# Engineering a nanobody against the flagellar secretion chaperone FliS

Target, bacterial FliS: MNSAMEYRRVEINTSDKVRIVSLLYDGAISFMRMALQGIEDGDIVSKGLYIGKATSIVGELSSSLDMETGGEISPNLKRLYDFILDRLFHANMRNDRDAMDVAIKVLDVLRDAWKDIEKNQHCRPAVEGRPLGMGVRV

Starting nanobody, numbered sequentially along the chain: EVQLVESGGGLVQAGGSLRLSCAASGSILFIIISRWYRQAPGKQRELVASIDRGGSTSYVDSVKGRFTISRDNAENTLYLQMNSLKPEDTAVYYCWDLYFGGRLLSYWGQGTQVTVSS

Modelled complex:
């Protein structure tokens, strides 16, 4: 009996969420780079496989995004995820390396923002109040 | 489907060493976090060690400096090197993976017995 198939929502404590999001970004970027290699090599099977995996991760991020705090930050993150999904679709349909490069760059910027929030949780001076505008609700 | 199989348990004298392995089988895997847990008779299952995809590790205080968690990506295998074993380390050891395969899923292994005699 594999009870993990019946419990799709993993019990993740609140302190793990930022780390899990960061690890998901790492995975999605890795798959996007593998898909980009597939486009460059003319390997359509590999391209489709890795774009599919990246799309699944970004879709999970979009569906798991906490919109409960409201404000423009969470909707802005959802728009960025939708943009990435659109770029992945075009990269797949047209073997468009530029669309893939843009998707990678946007997600990489988001990953750096999450990592900055992790680092600054303890002693960030409230000089500019910028952490509130980064789209991270933690 | 993913299946986790632990091995390397057994009987060892205090001060000895064991190396546990946890082999993942199944489809293509994207592992996010891997952990070892243990459950001694009559006690609740406790976290022993954790390693994430980036290589960051953590340990429960009682095993720090004695146990080392590691992952061999080429072999798709999780390890727990257990040195300077004590009778208090006697437990069934379980591996646990959090992975992504379309959604977040977790799997438990069946467990391997570790018995440390004095």
């Amino acid at each position: 009996m594999n009870s993990a198939m019946e419990y799709r929502r993993v019990e993740i404590n609140t302190s793990d969420k930022v780390r899990i999001v960061s690890l998901l970004y790492d995975g999605a970027i890795s798959f996007m780079r593998m898909a980009l290699q597939g486009i460059e090599d003319g390997d359509i099977v590999s391209k489709g496989l890795y774009i599919g995996k990246a799309t699944s991760i970004v879709g999970e991020l979009s569906s798991s995004l906490d919109m409960e705090t409201g404000g423009e930050i969470s909707p802005n993150l959802k728009r960025l995820y939708d943009f990435i999904l659109d770029r992945l679709f075009h990269a797949n349909m047209r073997n468009d390396r530029d669309a893939m490069d843009v998707a990678i760059k946007v997600l990489d910027v988001l990953r750096d923002a999450w990592k900055d929030i992790e680092k600054n949780q303890h002693c960030r001076p409230a000089v500019e109040g910028r952490p509130l505008g980064m789209g991270v609700r933690v | 489907e993913v299946q986790l199989v632990e091995s390397g348990g057994g009987l060892v004298q205090a001060g000895g060493s064991l190396r546990l392995s946890c082999a993942a089988s199944g489809s293509i895997l994207f592992i996010i976090i891997s952990r070892w847990y243990r459950q001694a008779p009559g006690k609740q299952r406790e976290l022993v060690a954790s390693i994430d995809r980036g290589g960051s590790t953590s340990y429960v205080d009682s095993v720090k400096g004695r146990f080392t968690i590691s992952r061999d990506n080429a072999e798709n295998t999780l390890y727990l090197q257990m040195n300077s074993l004590k009778p208090e380390d006697t437990a069934v050891y379980y591996c646990w993976d959090l992975y992504f395969g379309g959604r977040l899923l977790s799997y438990w292994g069946q467990g391997t017995q570790v018995t440390v005699s004095s």

All structures and binding outcomes described here are computed predictions, not measurements.

## Trial 1

The binder's Ile32 was changed to Tyr, Ile33 to Ser and Ser106 to Tyr. Both CDR1 isoleucines had rested against target Leu23, with Ile33 also reaching Ile20, while Ser106 grazed target Val10.

The variant ranked worse than the starting design, which remained the current lead. It could not be placed reliably on FliS. More polar side chains may have suited the hydrophobic patch poorly.

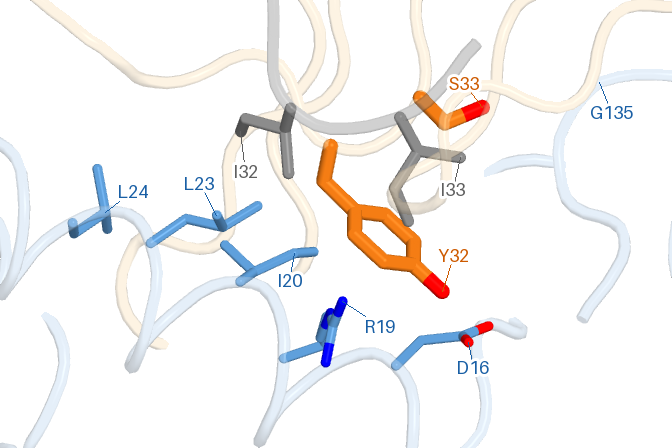
Ile32 to Tyr and Ile33 to Ser near target Ile20 and Leu23, with old side chains gray, new ones orange and target residues blue. These views use one predicted model apiece and draw its polar contacts as dashes; a bond that most other predictions lack is treated as absent in the text.

## Trial 2

The replacements were Leu29 to Val, Phe30 to Leu and Gly54 to Asn. Only Phe30 had made steady contact, against target Gly27 and Phe31.

This combination ranked better and became the current lead. Leu30 preserved the old contacts, Val29 met target Phe31 and Lys53, and Asn54 hydrogen-bonded to target Asp26. Either the added packing or the amide's bond to the carboxylate could explain the gain.

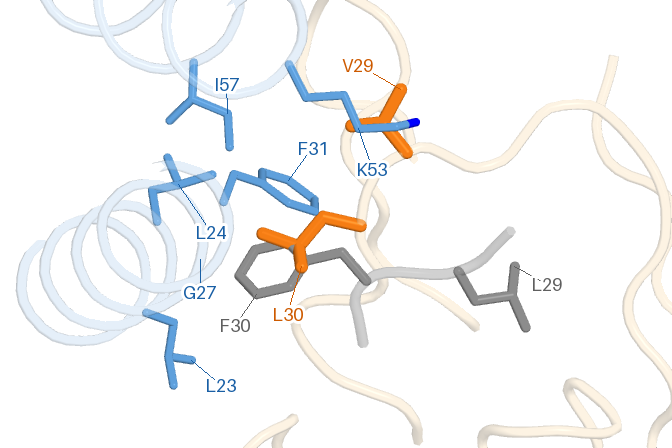
Phe30 to Leu and Leu29 to Val near target Gly27, Phe31 and Lys53.

## Trial 3

Next came Asn54 to Thr, Phe100 to Tyr and Tyr107 to Arg. Asn54 had bonded to target Asp26, Phe100 had covered target Leu24, Ser56, Ile57 and Glu60, and Tyr107 had brushed target Glu6.

The ranking was about the same, so the current lead stayed. Tyr100 added hydrogen bonding to target Ser56, and binder Arg53 formed a salt bridge with target Asp26. However, Thr54 lost the hydrogen bond, Arg107 found no steady partner, and binder Arg35 lost its salt bridge to target Asp16. Gains and losses may have cancelled.

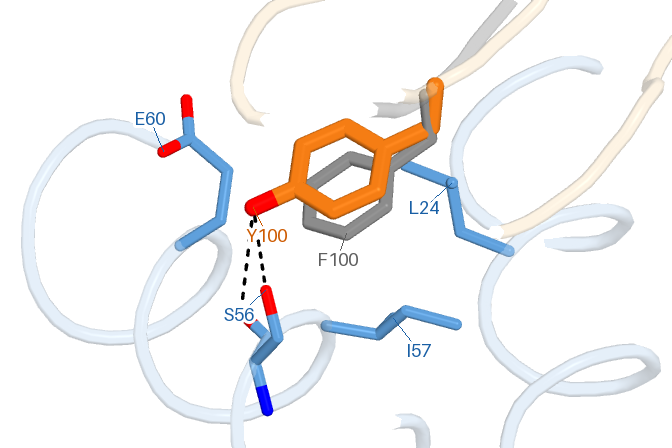
Phe100 to Tyr beside target Leu24, Ser56, Ile57 and Glu60.

## Trial 4

Ile32 to Val was paired with Arg53 to Met. Ile32 had contacted target Ile20, Leu23 and Leu24, whereas Arg53 only skimmed target Leu23, Asp26 and Gly27.

The pair ranked better and was carried forward. Val32 retained only Leu23, but Met53 settled against Leu23 and Asp26. A flexible, nonpolar side chain may fit this helix surface more closely than arginine, although neither replacement was tested alone.

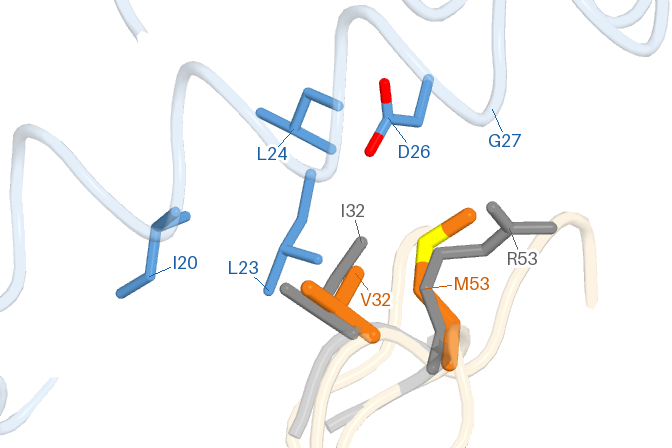
Arg53 to Met and Ile32 to Val around target Leu23 and Asp26.

## Trial 5

The replacements were Asp52 to Ala and Phe100 to Asn. Asp52 had formed a salt bridge with target Arg19 and touched Leu23; Phe100 had lain across target Ser56, Ile57 and Glu60.

The design ranked far worse and was discarded. No dependable binding arrangement emerged. Removing a charge pair and a large hydrophobic side chain together probably deprived both CDR2 and CDR3 of support.

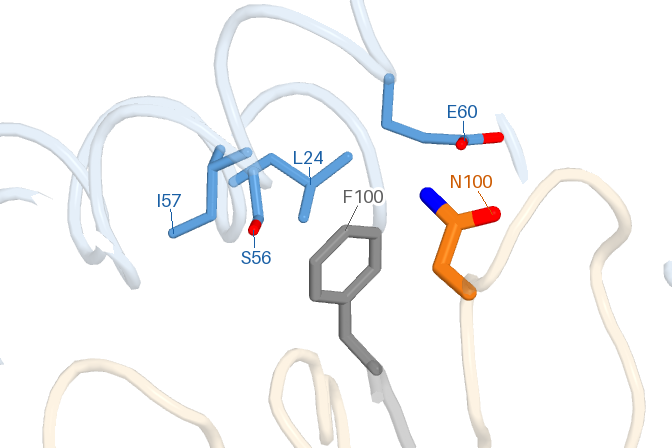
Phe100 to Asn near target Ser56, Ile57 and Glu60.

## Trial 6

Leu105, which only lightly touched target Arg8 and Val10, was changed to Arg.

The ranking barely moved, and the current lead was kept. Arg105 made no lasting contact, suggesting that this side chain lay at the margin of the interface.

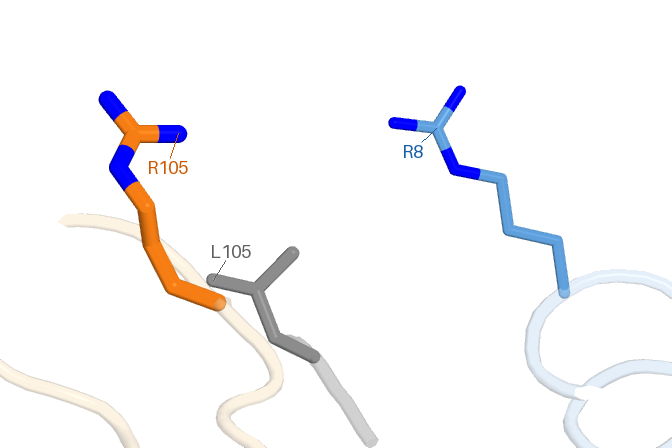
Leu105 to Arg near target Arg8.

## Trial 7

Ile28 to Arg was combined with Tyr107 to Phe. Ile28 had grazed target Lys53, and Tyr107 had rested on target Met5 and Tyr7.

A far worse ranking left the current lead in place. The variant's position on FliS was uncertain. Arginine might have been repelled by Lys53, but the old contacts did not clearly explain so large a drop.

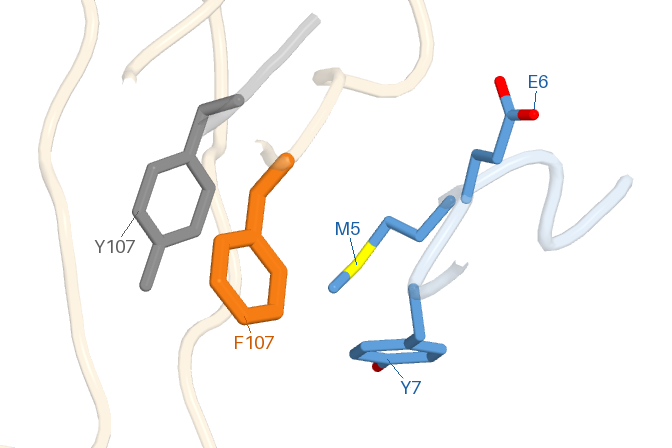
Tyr107 to Phe beside target Met5, Glu6 and Tyr7.

## Trial 8

The sole replacement was Phe100 to Leu, at the CDR3 position lying against target Ser56, Ile57 and Glu60.

It ranked better and gave a new current lead. Leu100 kept the same partners. In addition, binder Arg103 formed a salt bridge with target Glu60, binder Leu104 packed against Glu60, and binder Val29 reached target Ser56. The gain belonged to this replacement, perhaps because a smaller but still hydrophobic side chain let its neighbours approach the helix.

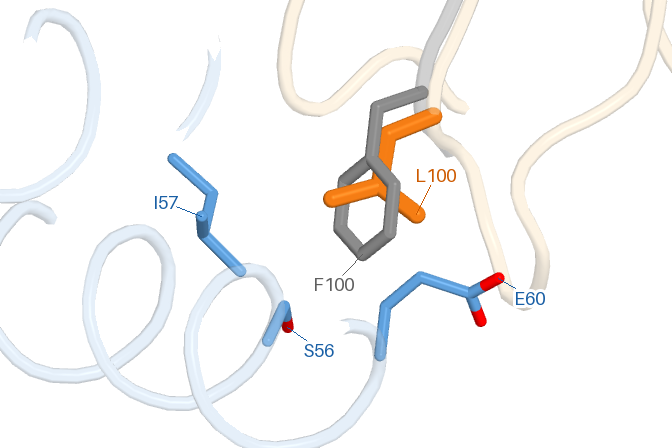
Phe100 to Leu against target Ser56, Ile57 and Glu60.

## Trial 9

This trial made the replacements Leu30 to Arg, Leu104 to Tyr and Tyr107 to His. Leu30 had touched target Phe31, and Tyr107 target Glu6 and Tyr7. Leu104 had leaned on target Glu60 and hydrogen-bonded to it through the backbone.

The variant ranked far worse and was dropped, with no trustworthy model of the complex. A charge beside Phe31 or extra bulk at position 104 could have been responsible.

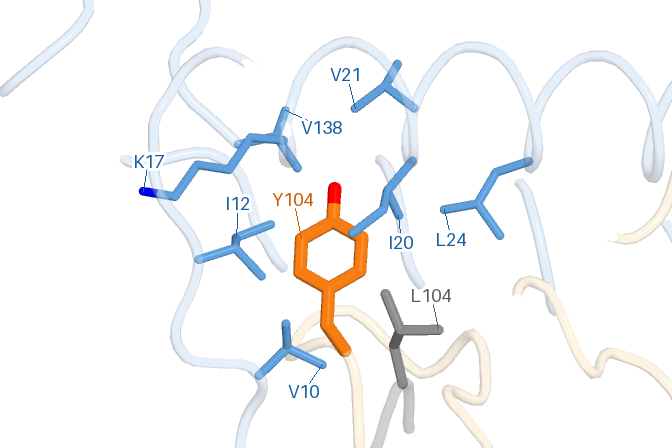
Leu104 to Tyr near target Ile20, Val21 and Leu24, with the variant laid onto the earlier design's pose.

## Trial 10

Val29 to Pro accompanied Leu104 to Asn. Val29 had sat against target Lys53 and Ser56, and Leu104 against target Glu60.

Compared with the current lead, which was retained, this design ranked far worse. Neither new residue held a steady contact, and the binder shifted, pulling its Val32 and Met53 off target Leu23. Proline may have distorted CDR1, while asparagine offered less nonpolar surface than leucine.

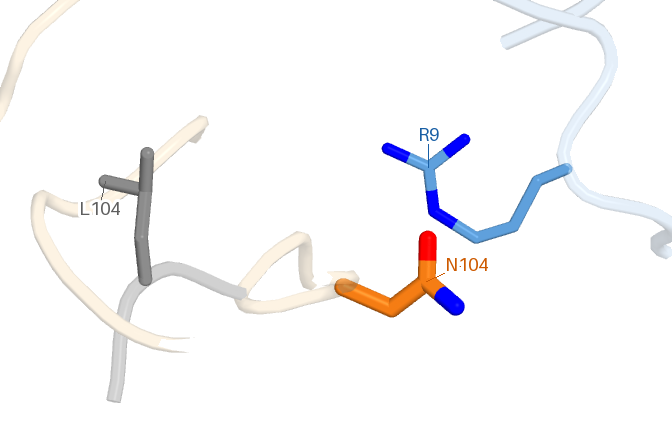
Leu104 to Asn near target Arg9, with the old binder laid onto the new pose.

## Trial 11

The replacements were Met53 to Leu and Leu105 to Ser. Met53 had contacted target Leu23 and Asp26, and Leu105 now lay against target Tyr7.

The variant ranked about level with the current lead and was not adopted. In a shifted pose, Leu53 kept Leu23, while Ser105 just brushed target Glu6. Another medium-sized hydrophobic residue therefore seemed acceptable at position 53.

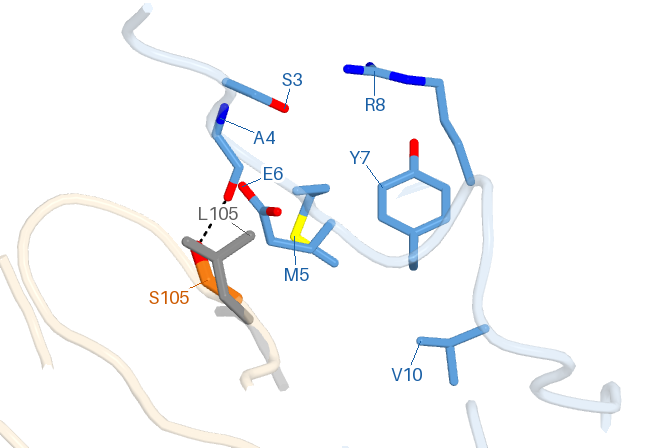
Leu105 to Ser beside target Glu6, Tyr7 and Arg8.

## Trial 12

Tyr99 to Ile was tested with Leu105 to Arg. Tyr99 had no regular target partner, and Leu105 touched target Tyr7.

Together they ranked better, and both entered the current lead. Neither new side chain contacted FliS steadily. The binder shifted, separating its Arg103 from the like-charged target Arg9, though its Leu98 also left target Val10. Reduced repulsion may have helped, but the contacts offered no firm explanation. Arg105 alone had been neutral in an earlier lead, which hinted at a role for Ile99 without proving it.

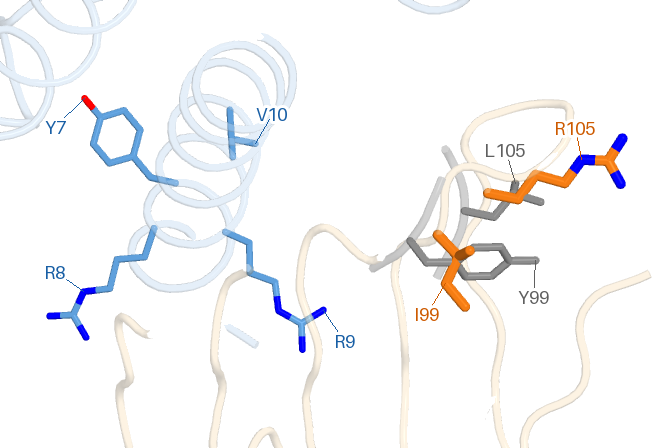
Leu105 to Arg and Tyr99 to Ile near target Tyr7, Arg8, Arg9 and Val10.

## Trial 13

The binder's Val29 was changed to Arg and Leu100 to Thr. Val29 had contacted target Lys53 and Ser56; Leu100 had spanned target Ser56, Ile57 and Glu60.

The result ranked far worse and was set aside. The pose moved, and although Arg29 hydrogen-bonded to Ser56, Thr100 retained only Glu60. The new bond apparently could not compensate for lost hydrophobic packing on Ile57 or for a positive charge near Lys53.

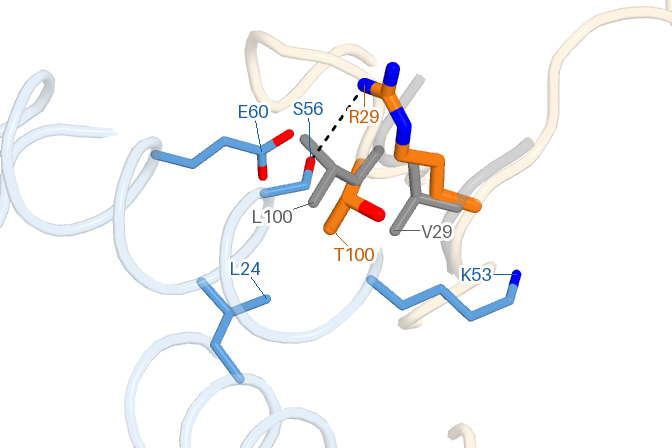
Val29 to Arg and Leu100 to Thr near target Lys53, Ser56 and Glu60, with the old binder laid onto the new pose.

## Trial 14

The replacements were Val29 to Ile and, in the binder's CDR2, Ser56 to Asp. Val29 had packed against target Lys53 and Ser56, while the binder's serine grazed target Arg19.

The ranking was essentially unchanged, as was the current lead. Ile29 kept only Lys53, and Asp56 formed a salt bridge with Arg19. Because binder Asp52 already paired with that arginine, another acid may have added little.

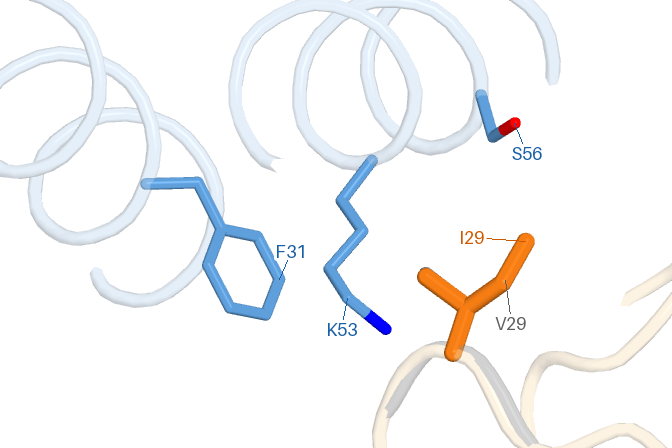
Val29 to Ile near target Phe31, Lys53 and Ser56, with the old binder laid onto the new pose.

## Trial 15

Val29 to Leu and Leu30 to Phe restored the starting residues at these positions. Val29 had touched target Lys53 and Ser56, and Leu30 target Phe31.

The reversion ranked far worse and was rejected. Yet Leu29 packed and made a backbone hydrogen bond with Lys53, and Phe30 reached target Gly27, Phe31 and Ile57. These contacts did not explain the decline, although it agreed with trial 2 in favoring the smaller pair.

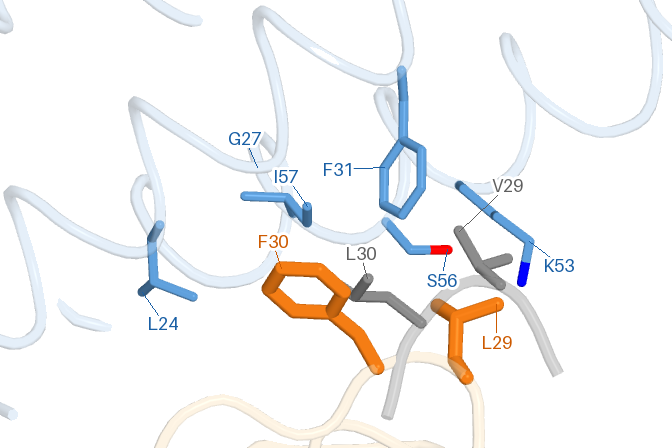
Leu30 to Phe and Val29 to Leu near target Gly27, Phe31, Lys53 and Ile57.

## Trial 16

The replacements were Ile28 to Gln, Asp52 to Phe and Met53 to Trp. Ile28 had brushed target Lys53, Asp52 had paired with target Arg19 and touched Leu23, and Met53 had covered target Leu23 and Asp26.

This design ranked far worse than the current lead and went no further. Gln28 still grazed Lys53, Phe52 lay against Arg19 and Leu23, and Trp53 against Asp26 and Gly27. The salt bridge disappeared, as did binder Asn54's hydrogen bond to Asp26. Aromatic packing seemed a poor substitute for those polar interactions.

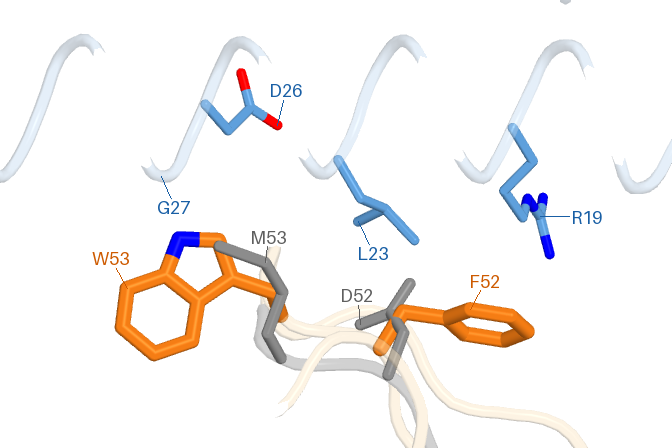
Met53 to Trp and Asp52 to Phe beside target Arg19, Leu23, Asp26 and Gly27.

## Trial 17

Ile28 to Glu, Asn54 to Asp and Arg103 to Ser were made together. Ile28 had skimmed target Lys53, Asn54 had hydrogen-bonded to target Asp26, and Arg103 had formed a salt bridge with target Glu60.

The variant ranked far worse, so the current lead stood. Glu28 found no steady partner, Ser103 hardly reached Glu60, and binder Val29 lost its contacts. Asp54 met target Arg19 and Leu23 instead of Asp26, possibly repelled by the like charge. Its salt bridge with Arg19 apparently did not offset the losses.

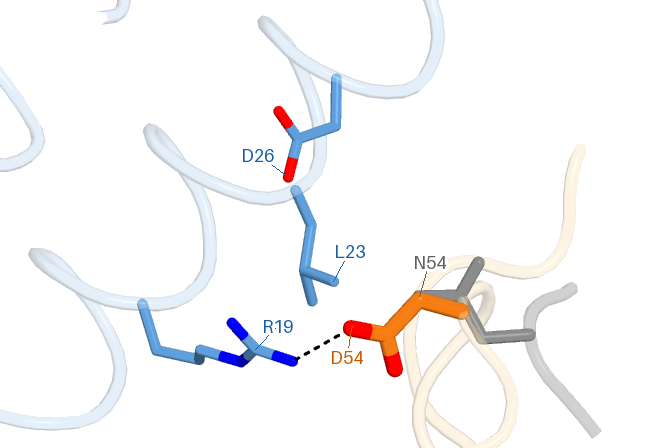
Asn54 to Asp near target Arg19, Leu23 and Asp26.

## The final design

The best design arose in trial 12 and ranked far better than the start, with a confidently predicted interface. It carried Leu29 to Val, Phe30 to Leu, Ile32 to Val, Arg53 to Met, Gly54 to Asn, Tyr99 to Ile, Phe100 to Leu and Leu105 to Arg.

Final sequence: EVQLVESGGGLVQAGGSLRLSCAASGSIVLIVISRWYRQAPGKQRELVASIDMNGSTSYVDSVKGRFTISRDNAENTLYLQMNSLKPEDTAVYYCWDLILGGRLRSYWGQGTQVTVSS

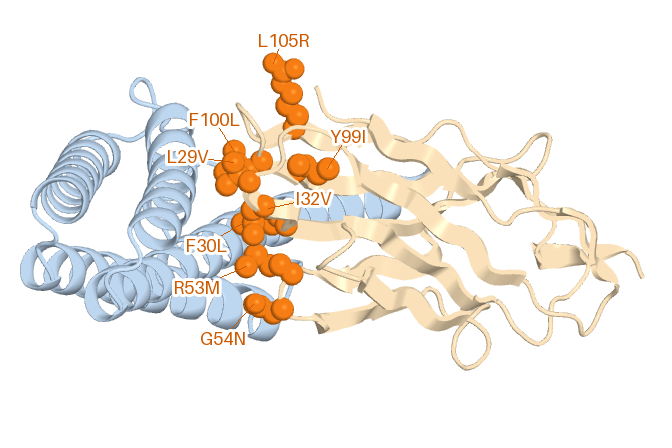
The final complex, with the target pale blue, the binder pale orange and side chains that differ from the start as orange spheres.

The predictions favored medium-sized hydrophobic side chains against the FliS helices. Binder Val32, Ile33 and Met53 gathered around target Leu23, Leu98 covered target Ile20, Leu30 met target Phe31, and Val29 lay against target Lys53 and Ser56. Leucine at binder position 100, across target Ser56, Ile57 and Glu60, was the one improvement traced to a single replacement.

Around this core, the favored design supplied complementary polar partners: binder Arg35 for target Asp16, Asp52 for target Arg19, Asn54 for target Asp26, and Arg103 and the Leu104 backbone for target Glu60. Binder position 105 tolerated varied chemistry.

The predictions disfavored variants with small polar residues at binder positions 33, 100 or 104, arginine at 28, 29 or 30, proline at 29, renewed bulk at 29 and 30 together, or loss of Asp52 or Arg103. Each of these came with other replacements, so the individual causes remain inferences.